The target is the protein component of ribonuclease P from Bacillota, the enzyme that matures the 5′ ends of transfer RNAs. Its site runs from a helix bearing Arg17, Ala21 and Tyr24, across strands bearing Tyr29, Tyr38 and Val90, to the region around Gly56 and Arg92. All structures and effects described here come from computation rather than experiment.

Target sequence: MIRSEKASGRLPTLKKRAEFARVYARGKYKAGRLLVLYGLPNGRAVARFGLVVGRGVGSAVVRNRVRRRLREIFRRHRNAFKEGYDYVVVARQAAAGEGSRSLEQELLRAAKIIGVIKDAQGDRHLH

Starting binder: ESEEELERAVEEFEEFLKENPDFEENMEKKRSVLDRLIEAGDDELIDRLMEIGADYLANSEGGEQ

Structure prediction before any mutation:
């Protein structure tokens, strides 16, 4: 159920065809073995997220599982991603056979490569 | 740009994918065709191109070794 602003678990999402198309056409991207991550500045104050799991990934049950895993990973790491970007992740076939940890590691690596991870902030705990 | 020209562009891109192993070149061609479709506002061809691209990404191994 949509919650307007109170829950930390709410994930703003892309919904319109035109929003996905613009990210594909103009966003920076990094492809890995399990997924491709796109990022495009959106002119807004917040980050928004889109997930694409095509038919090549598997059956409907498999696709729904991969989509749920990717959504959870985005939700868990939402604060690590720069605000003001539209992100789209496209699952590749190999994602069907991988656990959430592998998907998470690749997603975060891709995000770092295209420069959409926030700087370490007063959290010298990371070094 | 006419619908026939845009439809041909999508078909040519799909054929180009079959022959070209260069992942980055394929992604840039997709970007170019998609821009034309967005400018024209051709929702059906946009959907088709995005499906072609998603299928390509799912089934290809290019981009990262």

Every substitution is in the 65-residue binder, and each variant is compared with the parent sequence, the best design up to that point.

The first variant combines p.Leu57Met and p.Ala58Ile in helix 3. Leu57 packs on target Val36 and Val90, and Ala58 on target Gly56. With both substitutions, binding is likely to be better, and they are carried forward. Met57 additionally reaches target Tyr24 and Tyr38, Ile58 adds target Gly54 and Arg92, and the backbone hydrogen bonds to target Arg92 and Gln93 persist. Fuller hydrophobic packing probably helps, though neither substitution can be credited alone.

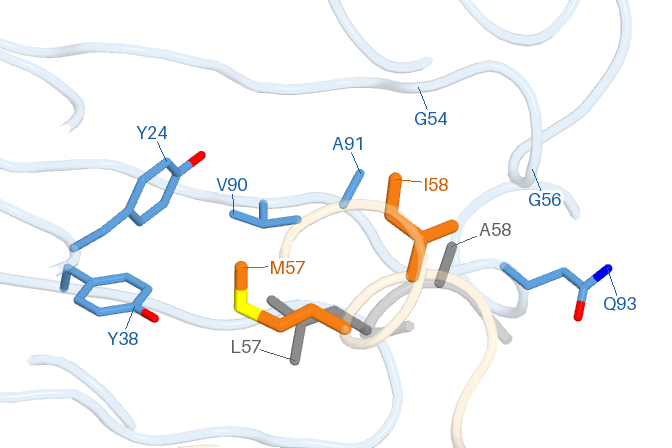
Substitutions p.Leu57Met and p.Ala58Ile near target Tyr24, Tyr38, Gly56 and Val90, with old side chains gray, new ones orange and target residues blue. Only one of the repeated predictions is pictured each time, with dashes for its possible hydrogen bonds; the discussion ignores those that don't recur across predictions.

In the C-terminal loop, p.Glu61Gln and p.Gly62Ser replace a glutamate that grazes target Arg92 and a glycine whose backbone hydrogen-bonds to it. The modelled complex is much weaker than the parent's. The binder shifts: Gln61 meets target Tyr29, Ser62 finds no lasting partner, and hydrogen bonds to target Tyr29 and Tyr38 disappear. The loop may need glycine's flexibility.

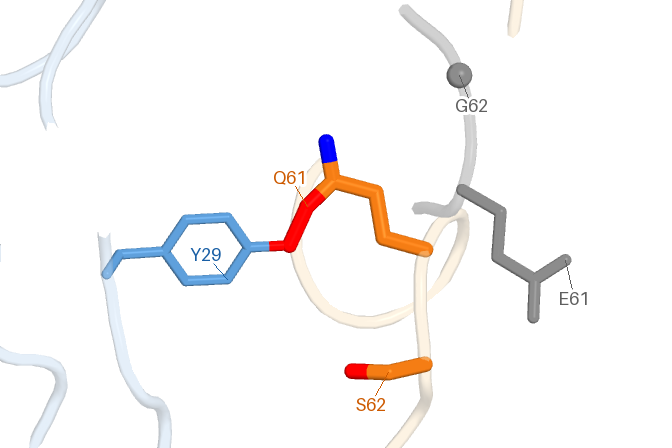
Substitutions p.Glu61Gln and p.Gly62Ser with target Tyr29, the parent overlaid on the new pose.

Substitution p.Ala54Gln lengthens a helix 3 residue that only brushes target Val52. Its predicted effect is to weaken binding greatly. Gln54 packs on and hydrogen-bonds to target Tyr24, but binder Met57 loses that ring, suggesting that the long side chain crowds out a more useful contact.

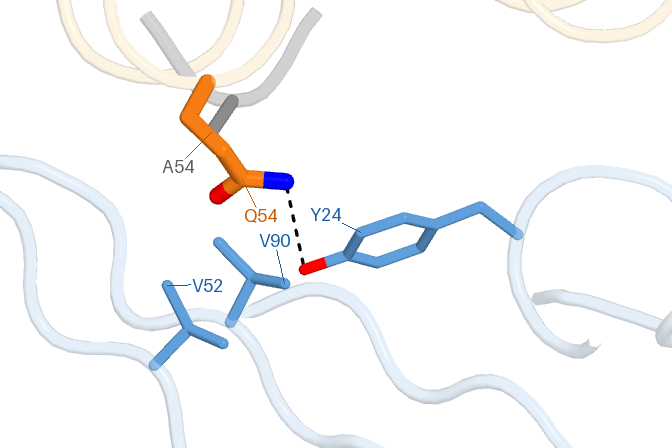
Substitution p.Ala54Gln near target Tyr24, Val52 and Val90.

The p.Asp35Ser variant alters a helix 2 aspartate that forms a salt bridge with target Arg26. It is predicted to be the stronger binder and becomes the parent sequence. Ser35 scarcely reaches target Ala25, and binder Glu39 also loses its bridge to Arg26. These contacts do not explain the gain, but the bridges appear dispensable.

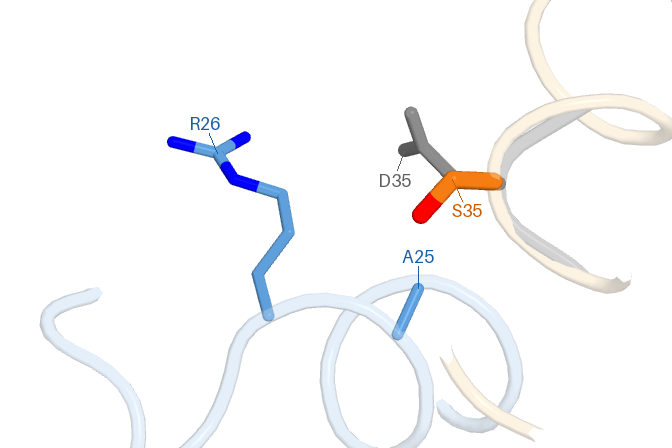
Substitution p.Asp35Ser beside target Ala25 and Arg26.

Substitution p.Glu28Arg reverses a charge in marginal contact with target Tyr29. Of the two sequences, the parent is the better predicted binder by far. Arg28 makes no stable contact, while binder Met50 loses target Arg17 and Phe20, and Met57 loses target Tyr24. Added positive charge may suit this arginine-rich target poorly.

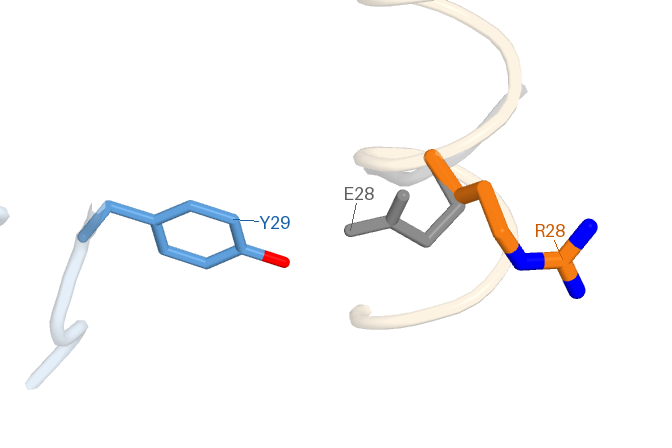
Substitution p.Glu28Arg near target Tyr29.

Substitutions p.Glu28Gln and p.Glu61Asp alter glutamates that lightly touch target Tyr29 and Arg92, respectively. If both are made, binding is likely to be much poorer. No reliable binding arrangement emerges. Such slight contacts cannot explain this, although position 28 again loses its negative charge.

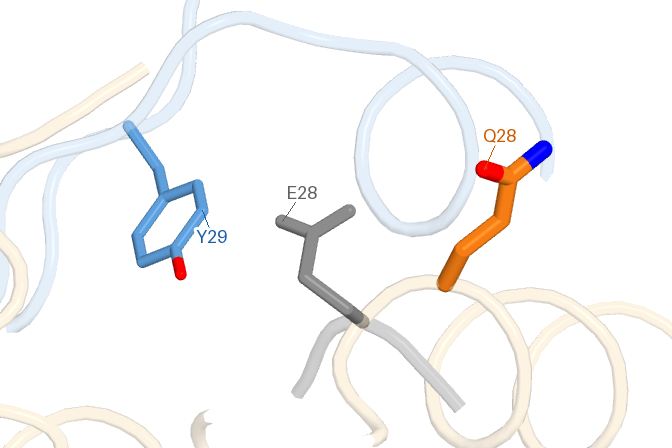
Substitution p.Glu28Gln near target Tyr29.

The next variant pairs p.Glu24Leu with p.Glu64Asp. Binder Glu24 hydrogen-bonds to target Tyr29, and Glu64 lies against target Gly32 and Arg33. This complex is expected to hold far less tightly than the parent's, and its geometry is uncertain. Leucine's side chain cannot hydrogen-bond, a plausible cause, but the shortened residue 64 may contribute.

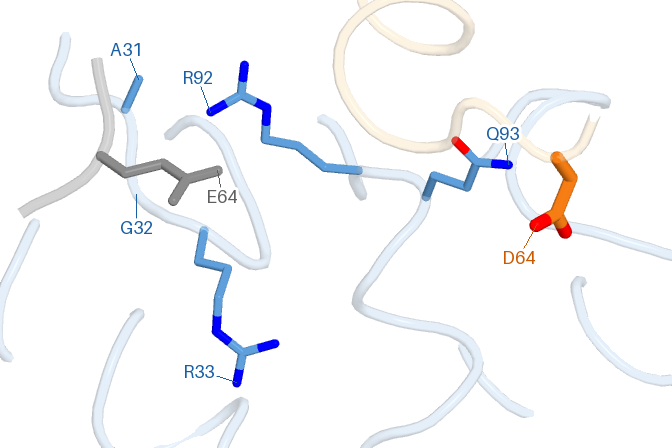
Substitution p.Glu64Asp near target Gly32 and Arg33, with the variant overlaid on the parent's pose.

Substitutions p.Met50Lys and p.Ile58Val both fall in helix 3. Met50 packs against target Arg17, Phe20, Ala21 and Tyr24, and Ile58 against target Gly54, Gly56, Val90 and Arg92. Together they sharply weaken predicted binding, leaving no dependable placement. Lysine would bring charge into a largely hydrophobic patch beside an arginine, and valine would fill less space; either could be responsible.

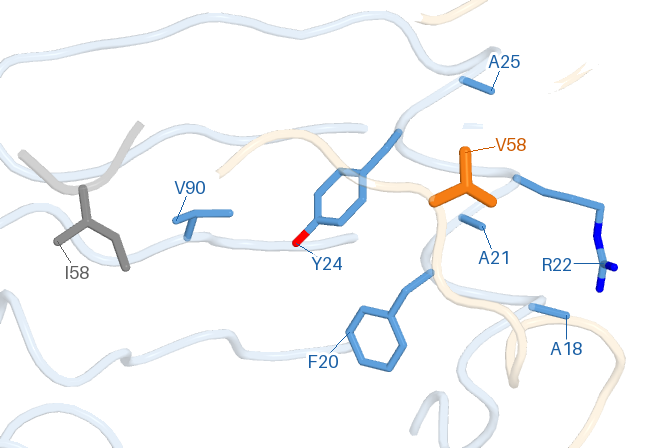
Substitution p.Ile58Val, overlaid on the parent's pose, with target Phe20, Ala21, Tyr24 and Val90.

The p.Gly62Val variant changes only the glycine whose backbone bonds to target Arg92. It is much the weaker binder in the prediction. Val62 makes no lasting contact, and although helix 2 rearranges its contacts with target Tyr29, binder Met57 and Ile58 lose target Tyr24 and Val90, respectively. A branched side chain probably restricts the loop conformation that glycine allows.

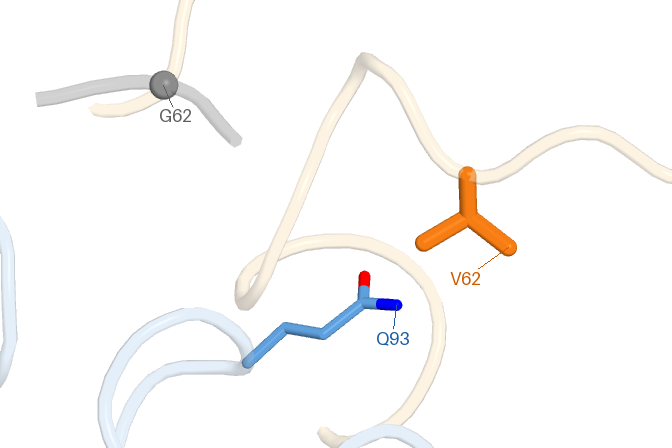
Substitution p.Gly62Val near target Gln93, with the parent overlaid on the new pose.

Substitutions p.Glu61Met and p.Glu64Asp change the loop glutamates that graze target Arg92 and rest on target Gly32 and Arg33, respectively. Between parent and variant, the prediction strongly favors the parent. Met61 still only skims Arg92, while Asp64 gains a salt bridge with target Lys30 and a backbone hydrogen bond with target Ala31. These bonds apparently fail to offset other changes, including binder Met57 leaving target Tyr24.

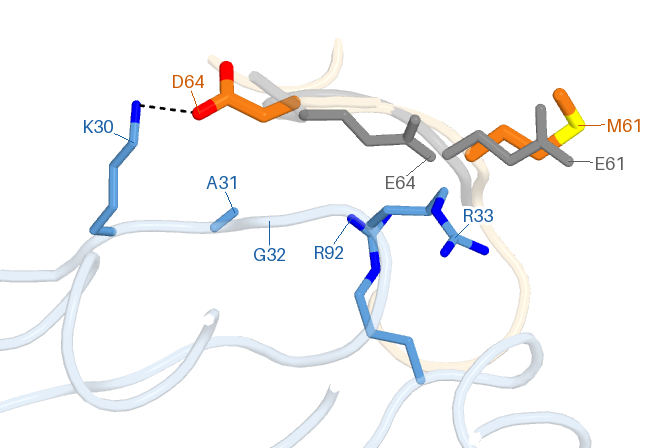
Substitutions p.Glu61Met and p.Glu64Asp near target Lys30, Ala31, Arg33 and Arg92.

Substitution p.Arg31Glu replaces an arginine that packs on target Ala25 and hydrogen-bonds to the backbone of target Ala25 and Gly27. If it is made, binding is likely to be far poorer. The binder's position becomes uncertain. Arginine can donate hydrogen bonds to the carbonyls at a helix end, whereas glutamate would probably be repelled.

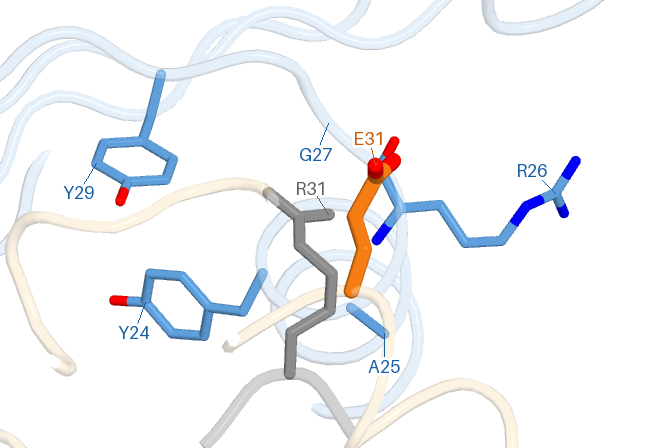
Substitution p.Arg31Glu near target Ala25 and Gly27, with the variant overlaid on the parent's pose.

Another variant joins p.Met57Pro to p.Glu64Asp. Met57 contacts target Tyr24, Val36, Tyr38, Val90 and Arg92, and Glu64 target Gly32 and Arg33. The complex is predicted to be much less stable than the parent's, with no convincing arrangement. Proline probably distorts helix 3 and forfeits methionine's reach, though its effect is not isolated.

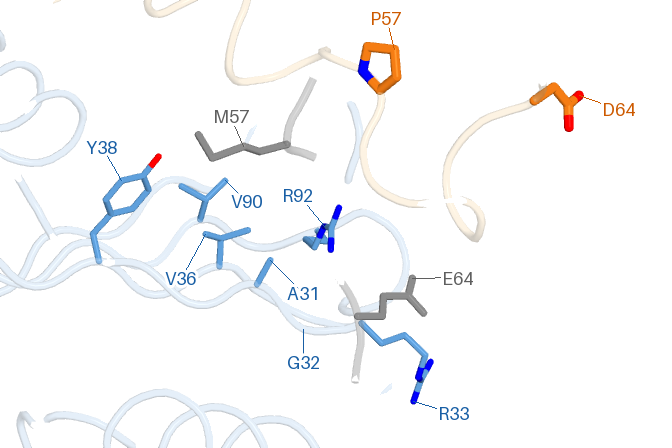
Substitutions p.Met57Pro and p.Glu64Asp, overlaid on the parent's pose, near target Arg33, Val36, Tyr38 and Val90.

Substitutions p.Asp42Asn and p.Ile58Met alter a loop aspartate with no regular target partner and the isoleucine lying against target Gly54, Gly56, Val90 and Arg92. They greatly reduce predicted binding, and the binder cannot be placed reliably. Methionine may fit this surface less well than branched isoleucine, or the lost negative charge may matter.

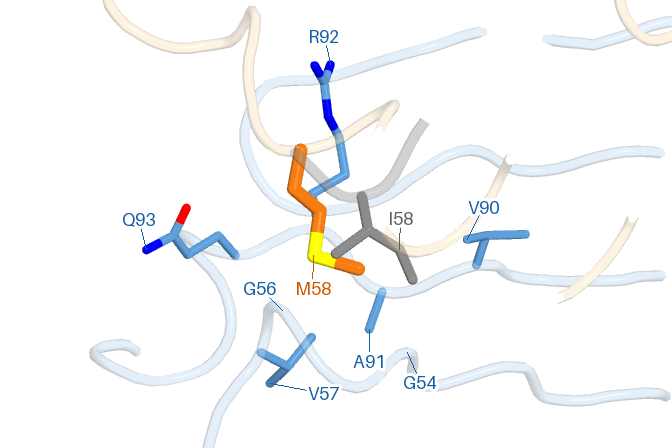
Substitution p.Ile58Met near target Gly54, Gly56, Val90 and Arg92.

The p.Glu24Asp variant shortens the side chain that hydrogen-bonds to target Tyr29. It is expected to be a far weaker binder, with no well-defined complex. Because the charge is unchanged, glutamate's reach seems to matter.

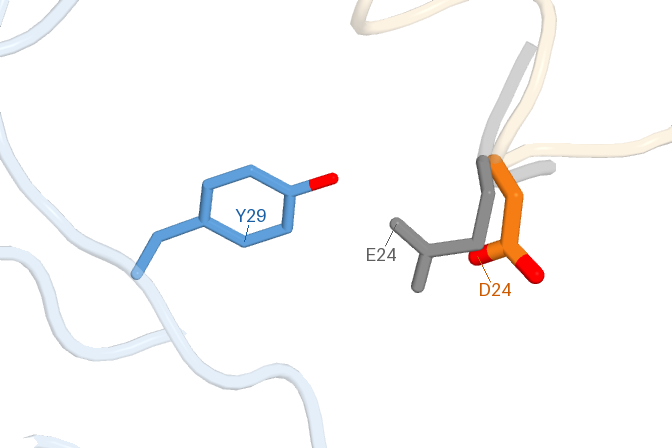
Substitution p.Glu24Asp near target Tyr29, with the variant overlaid on the parent's pose.

Substitutions p.Ile38Tyr and p.Gly62Trp put aromatic rings where isoleucine packs on target Ala21 and glycine bonds to target Arg92. The parent is by far the better predicted binder of the two, and the variant's placement is unresolved. Either ring may be too bulky, and the result is consistent with the other replacements of Gly62.

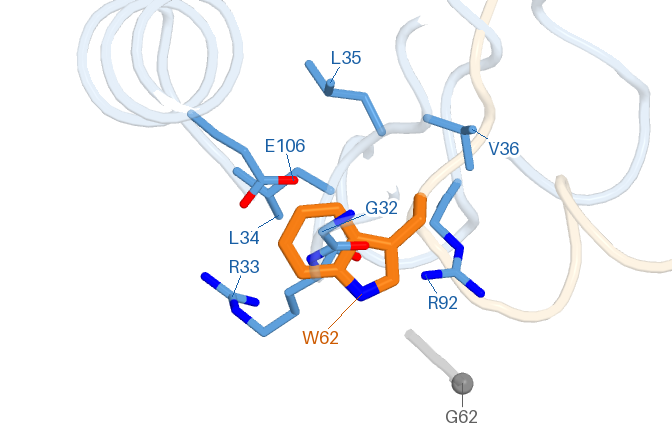
Substitution p.Gly62Trp, overlaid on the parent's pose, near target Arg33, Val36 and Arg92.

Substitutions p.Lys30Phe and p.Ala54Thr replace a binder lysine that hydrogen-bonds to target Tyr38 and an alanine now lacking steady target contact. If both are made, binding is likely to be better, and both are kept. Phe30 packs on target Tyr24 and Thr54 hydrogen-bonds to it. Binder Arg31 moves a backbone bond from target Ala25 to Tyr24, while Met50 and Ile58 lose target Arg17 and Val90, respectively. Unlike glutamine, compact threonine leaves Met57 on Tyr24. Enclosing that ring probably helps, although the two contributions cannot be separated.

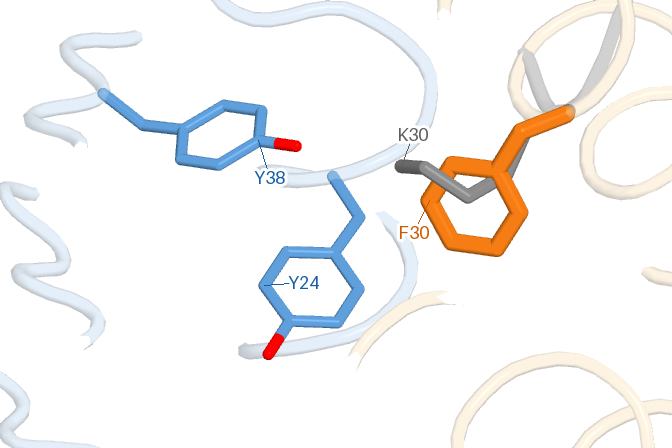
Substitution p.Lys30Phe beside target Tyr24 and Tyr38.

This variant is the best overall, carrying p.Lys30Phe, p.Asp35Ser, p.Ala54Thr, p.Leu57Met and p.Ala58Ile. It is predicted to bind far better than the starting design, with a confidently modelled interface.

Final binder: ESEEELERAVEEFEEFLKENPDFEENMEKFRSVLSRLIEAGDDELIDRLMEIGTDYMINSEGGEQ

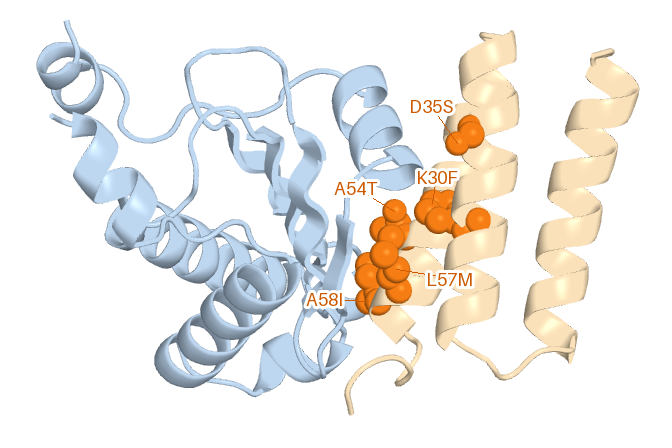
The final complex, with the target pale blue, the binder pale orange and side chains that differ from the start as orange spheres.

The predictions favor a binder that surrounds target Tyr24 with hydrophobic side chains, here Phe30, Leu34, Met50 and Met57, plus a short hydrogen-bonding residue at position 54. Met57 also spans target Val36, Tyr38 and Val90, while Ile58 covers target Gly54 and Gly56. Around this core, they favor binder Arg31 against the target backbone, a full-length Glu24 reaching target Tyr29, and Gly62 beside target Arg92. Binder Asp43 and Asp47 pair with target Arg17 in both the starting and final models but are untested, whereas salt bridges to target Arg26 appear unnecessary.

The predictions disfavor charge reversal at binder positions 28 and 31, glutamine at 54, aspartate at 24 and replacement of Gly62. Lysine at 50, proline at 57, tyrosine at 38 and changes to Ile58, Glu61 or Glu64 are also suspect, though tested only in pairs. New polar contacts do not appear to pay when they cost the packing on target Tyr24.